Side chain by side chain: a minibinder for a YlxR domain

The target, a YlxR domain-containing protein from Bacillota: MKKRKIPMRKCVGCQEMMPKKSLLRVVITPDDETHIDTTGKKSGRGSYVCYDEECLNKAMKNKGLEKSLKAKINKEMYETIDYSIKRYNLLNKGNNEI

The starting binder, 72 residues long: SEQDELRAALRRRRRVLRAAQQGDVSKLRDAEAALRAFERGARRARNRQNRHIYKVLAEQTKDVIRVLRAHQ

Backbone model:
């Protein structure tokens, strides 16, 4: 059996390596706009944060997303990220995971 | 004014999310109306990042609607 590697990325909030699919991706597009990549298909440099409000709070305080993306993130985008985390946690209630 | 409208949309999204968290099916029509408003915002916004935010709100409100319908 050949082992294979689950794609891992670092959460900029807690600094832990996590499965990529468990992380919210924020991307800087070729037009220098910061987008939430809810599909995983957007082109551009990505940065990742856990679907965890504490990790988002840590990233906000440490400017982890801005440092990783080399871009500014405004308040409305941060609120949208927070909503995405809350919605994700709501939807995973049926799995008894979160 | 475009930014004021976006801030209002973000406040409306918060109410829609709370209805889903509480299983409050009486808010289903409000969630459906919010979805239409976010889709309109995505079409009308002049700022590209605001357009993206509206698209995210709309996409994720569809999931809230699914949760509320499951409680009927």
């Amino acid at each position: 059996m050949k082992k294979r590697k689950i794609p891992m990325r670092k959460c900029v909030g807690c600094q832990e390596m996590m499965p990529k699919k468990s992380l919210l991706r924020v991307v800087i597009t070729p037009d220098d706009e910061t987008h939430i990549d809810t599909t995983g298909k957007k082109s551009g440099r990505g940065s990742y944060v856990c679907y965890d409000e504490e990790c988002l709070n840590k990233a906000m305080k440490n400017k982890g997303l801005e440092k990783s993306l080399k871009a500014k993130i405004n308040k409305e985008m941060y609120e949208t990220i927070d909503y995405s985390i809350k919605r994700y946690n709501l939807l995973n209630k049926g799995n008894n995971e979160i | 004014s475009e930014q004021d409208e976006l801030r209002a949309a973000l406040r409306r999204r918060r109410r829609v999310l709370r209805a889903a968290q509480q299983g409050d099916v009486s808010k289903l029509r409000d969630a459906e109306a919010a979805l239409r408003a976010f889709e309109r915002g995505a079409r009308r916004a002049r700022n590209r990042q605001n357009r993206h935010i509206y698209k995210v709100l709309a996409e994720q409100t569809k999931d809230v609607i699914r949760v509320l319908r499951a409680h009927q």

The site was a helical stretch of the target around E76, T80, Y83 and R87, together with a neighbouring strand, E33 to I36. The binder's first helix lay against the helical stretch, while its third helix spanned both features. All structures and outcomes here were computed rather than measured. Each mutant was compared with the baseline, the best design up to that point.

The first mutant was Q49->L, in the binder's third helix. Q49 hydrogen-bonded to the backbone of target T34 and rested against M77. The computed result was weaker binding, and the complex could not be modelled reliably. Leucine's side chain cannot hydrogen-bond, which probably left the target's strand without a partner there.

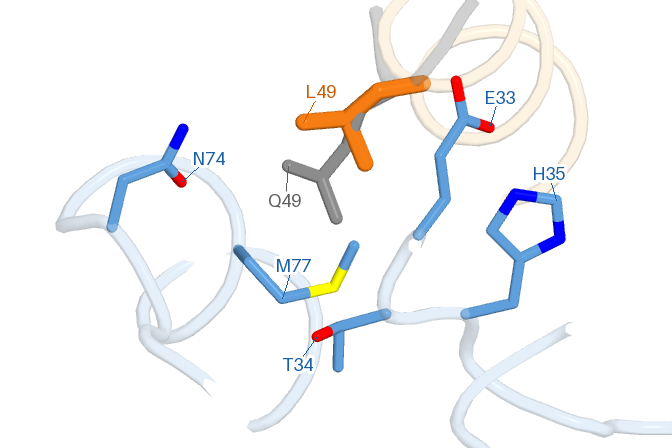
Q49->L, overlaid on the earlier design's pose near target T34 and M77, with the old side chain gray, the new one orange and target residues blue. Only one of the repeated predictions is pictured each time, with dashes for its possible hydrogen bonds; the description keeps to bonds found in a majority of the models.

L57->M and E59->Y came together. Binder L57 only grazed target Y83, and E59 hydrogen-bonded to target T38. Predicted affinity declined from the baseline. No dependable binding geometry emerged, and neither substitution could be singled out.

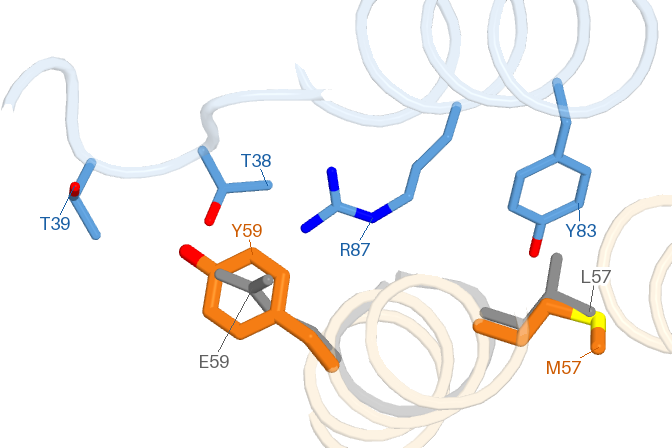
L57->M and E59->Y near target T38 and Y83.

H52->Y changed a binder histidine that touched target H35, I36 and M77 and hydrogen-bonded to the I36 backbone. It made predicted binding stronger and was carried forward. Tyrosine kept that bond and the contacts with H35 and M77, while binder R14 gained a salt bridge to target E79. A longer ring with a polar tip may have fitted the strand better.

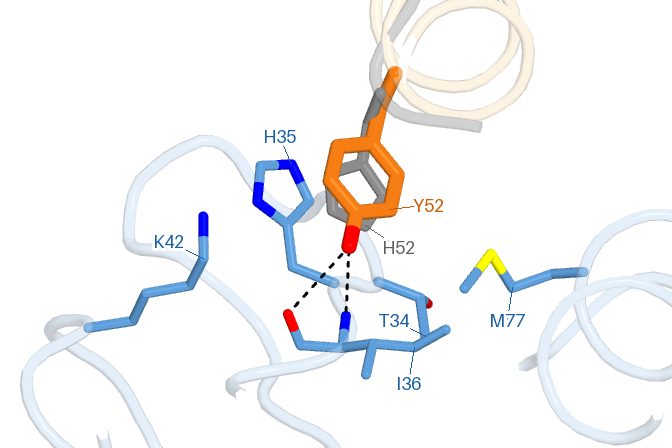
H52->Y beside target H35, I36 and M77.

Next came R7->A with A70->R. Binder R7, in the first helix, formed a salt bridge with target E76, whereas A70 had no lasting contact. This mutant was a stronger binder in the prediction and became the baseline. Neither new residue engaged the target steadily, though binder L17 now met target K86 and binder Q60 met R87. The salt bridge was evidently dispensable, but the contacts did not reveal which substitution helped, or why.

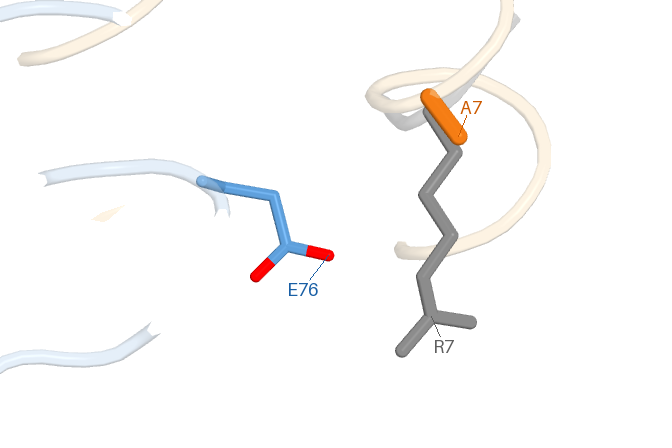
R7->A beside target E76.

D63->Q altered a third-helix aspartate that paired with target R87. Computed binding was much weaker. Glutamine still touched R87, but the salt bridge was gone, as was binder L17's contact with K86. A neutral amide was apparently a poor replacement for a negative charge opposite this arginine.

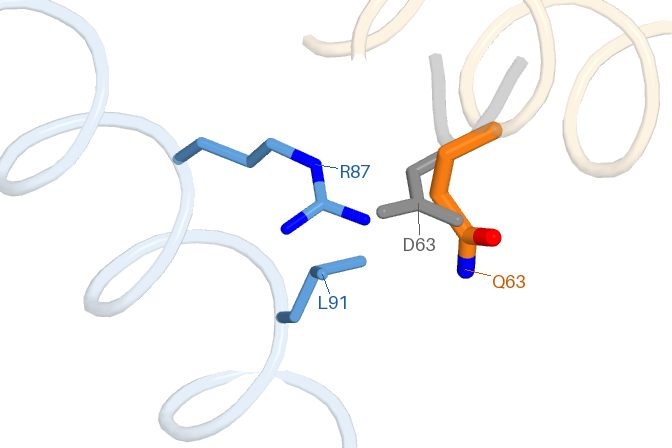
D63->Q near target R87 and L91.

Y52->N replaced the binder tyrosine that lay against target H35 and M77 and bonded to the I36 backbone. Predicted affinity fell far below the baseline, and the binder's placement became uncertain. Asparagine can hydrogen-bond, but it likely lacked the reach and flat surface of a ring.

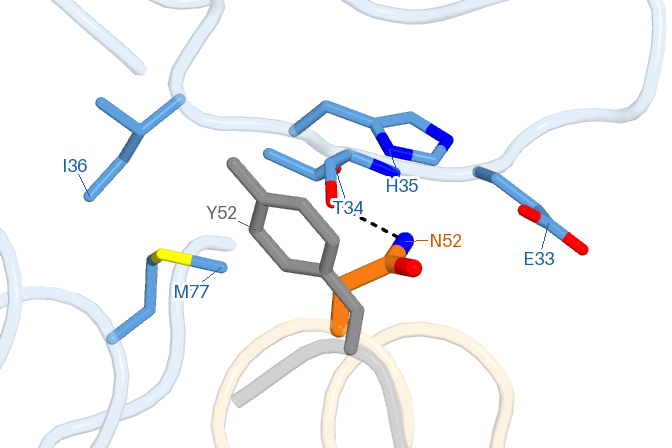
Y52->N near target H35, I36 and M77.

Y52->T was paired with V67->E, changing the same tyrosine and a binder valine that just brushed target L91. Together they made predicted binding far weaker, with no trustworthy model of the complex. Threonine may have been too short, and glutamate unwelcome beside a leucine, but their effects could not be separated.

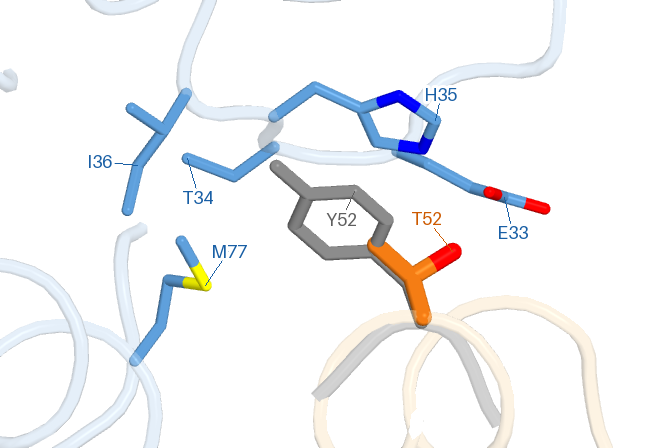
Y52->T, overlaid on the earlier design's pose near target H35, I36 and M77.

R66->V changed a third-helix arginine with no persistent target contact. The mutant was predicted to be about as effective a binder as the baseline and was not kept. Valine also stayed clear of the target, which would explain the indifference, although binder R48 picked up a salt bridge to target D31.

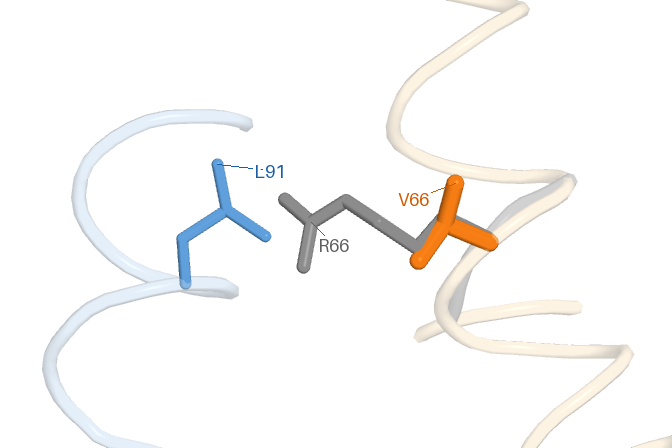
R66->V with target L91.

Q49->Y put an aromatic ring in place of the binder glutamine, which touched target T34 and bonded to its backbone. The calculation gave much weaker binding and no settled pose. Tyrosine was perhaps too bulky and rigid to bring its polar group to the same spot.

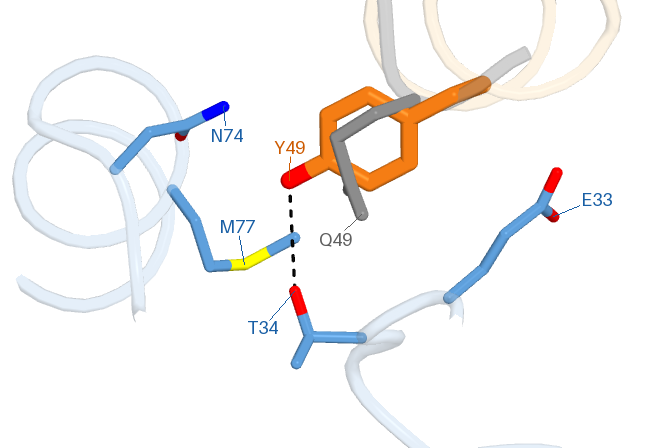
Q49->Y near target E33, T34 and M77.

Y52->F removed only the hydroxyl from the binder ring beside target H35, M77 and the I36 backbone. Expected affinity dropped sharply, and the complex could not be placed with confidence. Since histidine and tyrosine both bonded to that backbone, the position seemed to need a ring and a hydrogen-bonding group together.

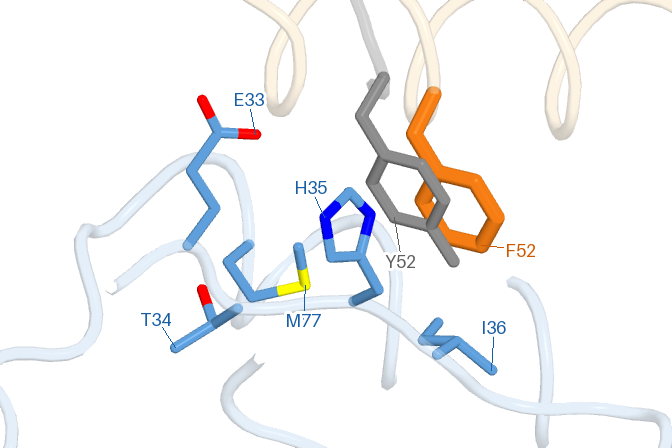
Y52->F near target H35, I36 and M77.

Q49->N shortened the binder's link to the target T34 backbone by one carbon while keeping the amide. This made predicted binding much weaker and left the pose unresolved. Taken with leucine and tyrosine, it suggested that both glutamine's chemistry and its length mattered.

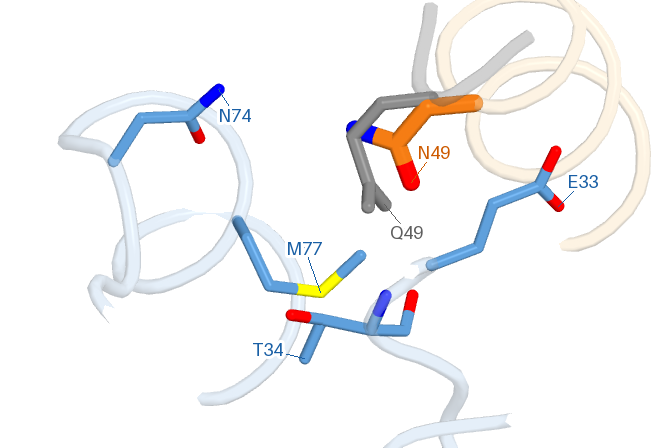
Q49->N near target E33 and T34.

E59->D shortened a binder glutamate that, in this baseline, no longer held a steady target contact. The mutant was computed to be a roughly equal binder, so the baseline stood. Aspartate kept the charge and made no lasting contact either, presumably leaving the interface little to respond to.

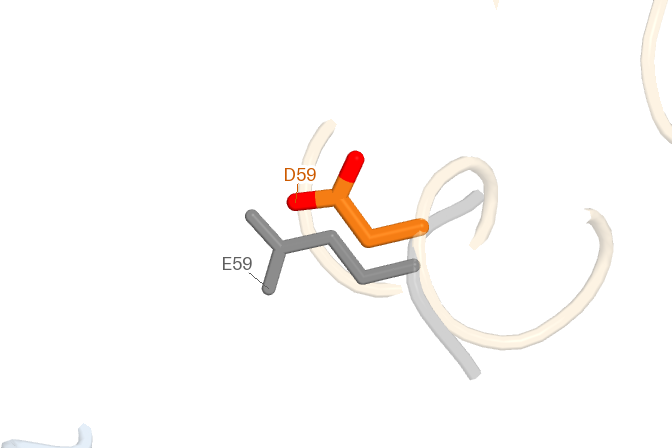
E59->D, with no target residue close enough to be drawn.

Q60->W enlarged a third-helix residue that hydrogen-bonded to target S84 and touched R87. Computed binding was far tighter, and the substitution was carried forward. Tryptophan gave up the hydrogen bond but nestled among target I36, T80, Y83, S84 and R87. Its broad ring probably filled space between strand and helix that glutamine had left open. Elsewhere, binder L57 settled against Y83 and binder R13 paired with D82, while binder Y52 lost touch with M77.

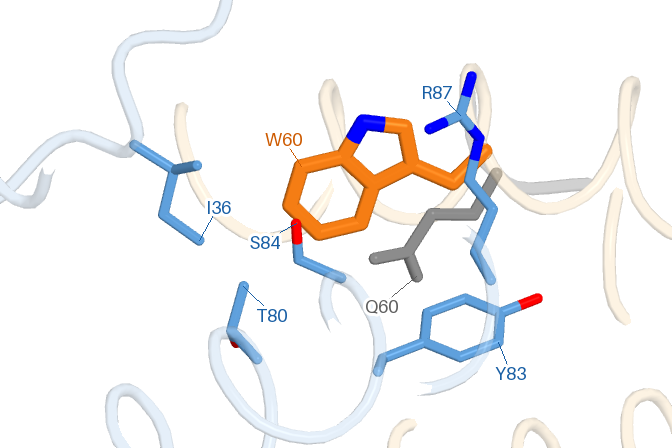
Q60->W among target I36, T80, Y83, S84 and R87.

L10->Y enlarged a first-helix leucine lying against target E76 and E79. Predicted affinity declined steeply from the baseline. Tyrosine kept both contacts and added hydrogen bonds to T80 and the E76 backbone, while binder Q3 lost E76 and binder R48 lost its bond to the D31 backbone. The ring may have nudged the binder out of its fit, though the contacts alone did not explain so large a loss.

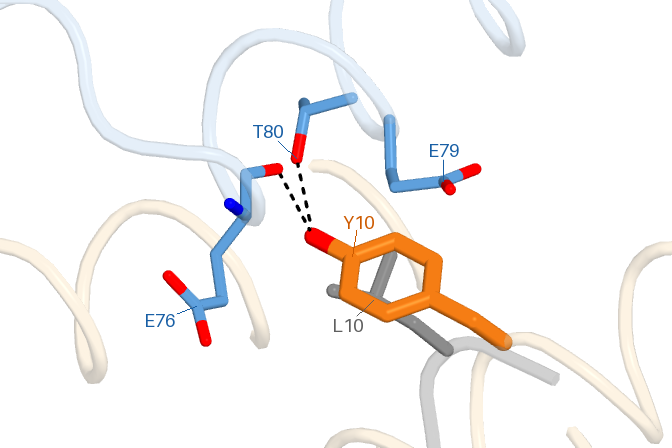
L10->Y beside target E76, E79 and T80.

Q49->R and Y52->N changed the binder residues bonded to the backbones of target T34 and I36, respectively. The pair made modelled binding far weaker, with no reliable arrangement of the chains. Asparagine at 52 had already caused a large predicted loss alone, so little could be learned about the arginine.

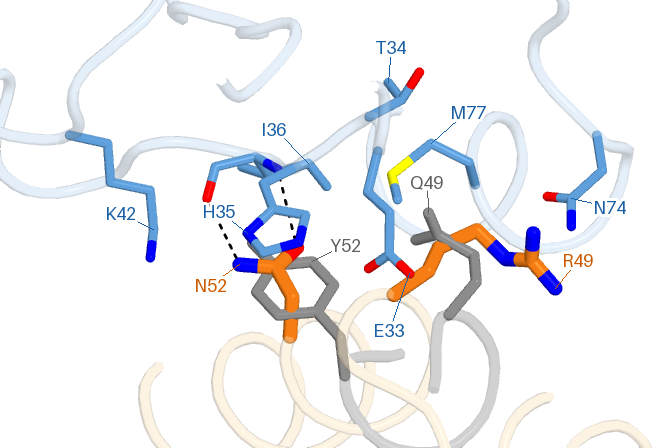
Q49->R and Y52->N near target T34, H35 and I36.

V67->I added a carbon to a binder side chain that now rested on target L90. The mutant was a weaker predicted binder than the baseline. Isoleucine reached both L90 and L91, but binder V64 lost its contacts with Y83 and L90. The extra bulk may have propped this end of the helix away from the target.

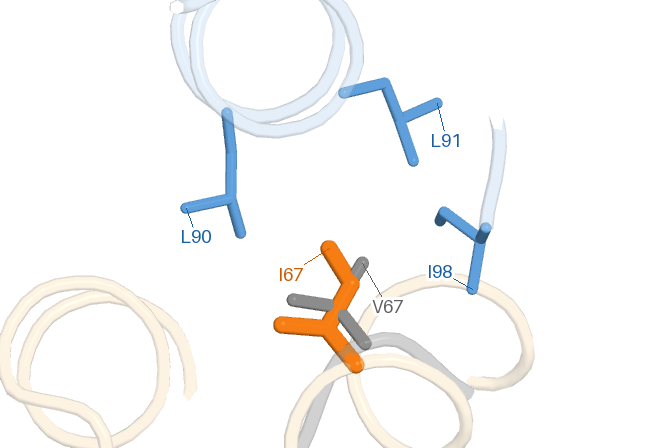
V67->I near target L90 and L91.

I53->H put a polar ring where the binder's isoleucine met target E76, M77 and T80. Computed binding was essentially unaltered, and the baseline was retained. Histidine preserved those contacts and hydrogen-bonded to T80, while binder R13 and R14 formed salt bridges with E79. The new polar interactions may merely have offset the cost of shedding water.

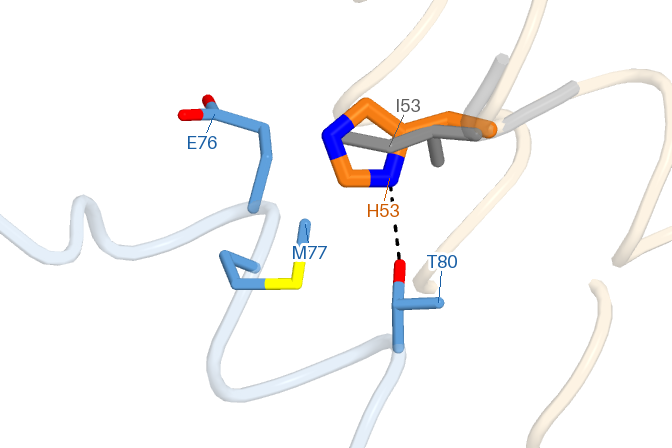
I53->H against target E76, M77 and T80.

L6->Q was combined with Y52->F. Binder L6 touched target E76, and Y52 touched H35 and bonded to the I36 backbone. Predicted affinity fell far short of the baseline, and no convincing pose was found. Phenylalanine alone had done the same earlier, so the effect of glutamine at 6 remained unknown.

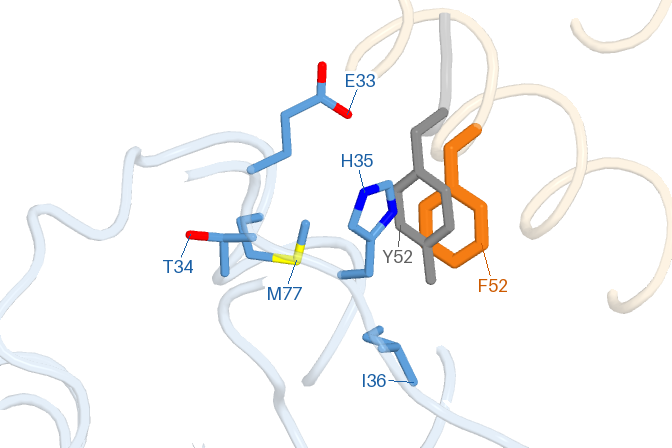
Y52->F near target H35 and I36.

The best design overall carried R7->A, H52->Y, Q60->W and A70->R. It was predicted to bind far better than the starting binder, with a confidently modelled interface.

Its sequence: SEQDELAAALRRRRRVLRAAQQGDVSKLRDAEAALRAFERGARRARNRQNRYIYKVLAEWTKDVIRVLRRHQ

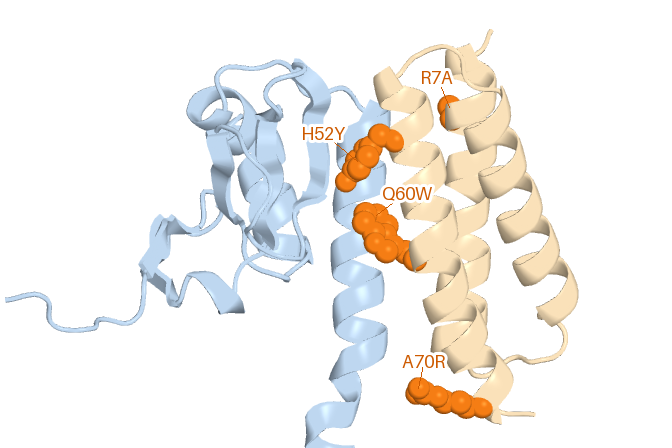
The whole final complex, with the target pale blue, the binder pale orange and side chains that differ from the start shown as orange spheres.

For this target, the predictions favor a binder that hydrogen-bonds to the strand and fits closely against the helix beside it. At the strand, they favor glutamine at binder position 49 for the T34 backbone, and a hydrogen-bonding ring at 52 for H35 and the I36 backbone, with tyrosine ahead of histidine. Along the helix, they favor tryptophan at 60, amid target I36, T80, Y83, S84 and R87, and a negative charge at 63, facing R87. Modest nonpolar side chains suited the flanks: leucine at 10 against E76 and E79, and valine at 67 against L90. Position 53 accepted isoleucine or histidine, and 59 and 66 tolerated the single substitutions tried.

The predictions argue against shortening or replacing the glutamine at 49, dropping the ring or its polar group at 52, neutralizing 63, and adding bulk at 10 or 67. Extra hydrogen bonds were no guarantee of better predicted binding, and the largest gain came from a side chain that traded one for a broad, close fit.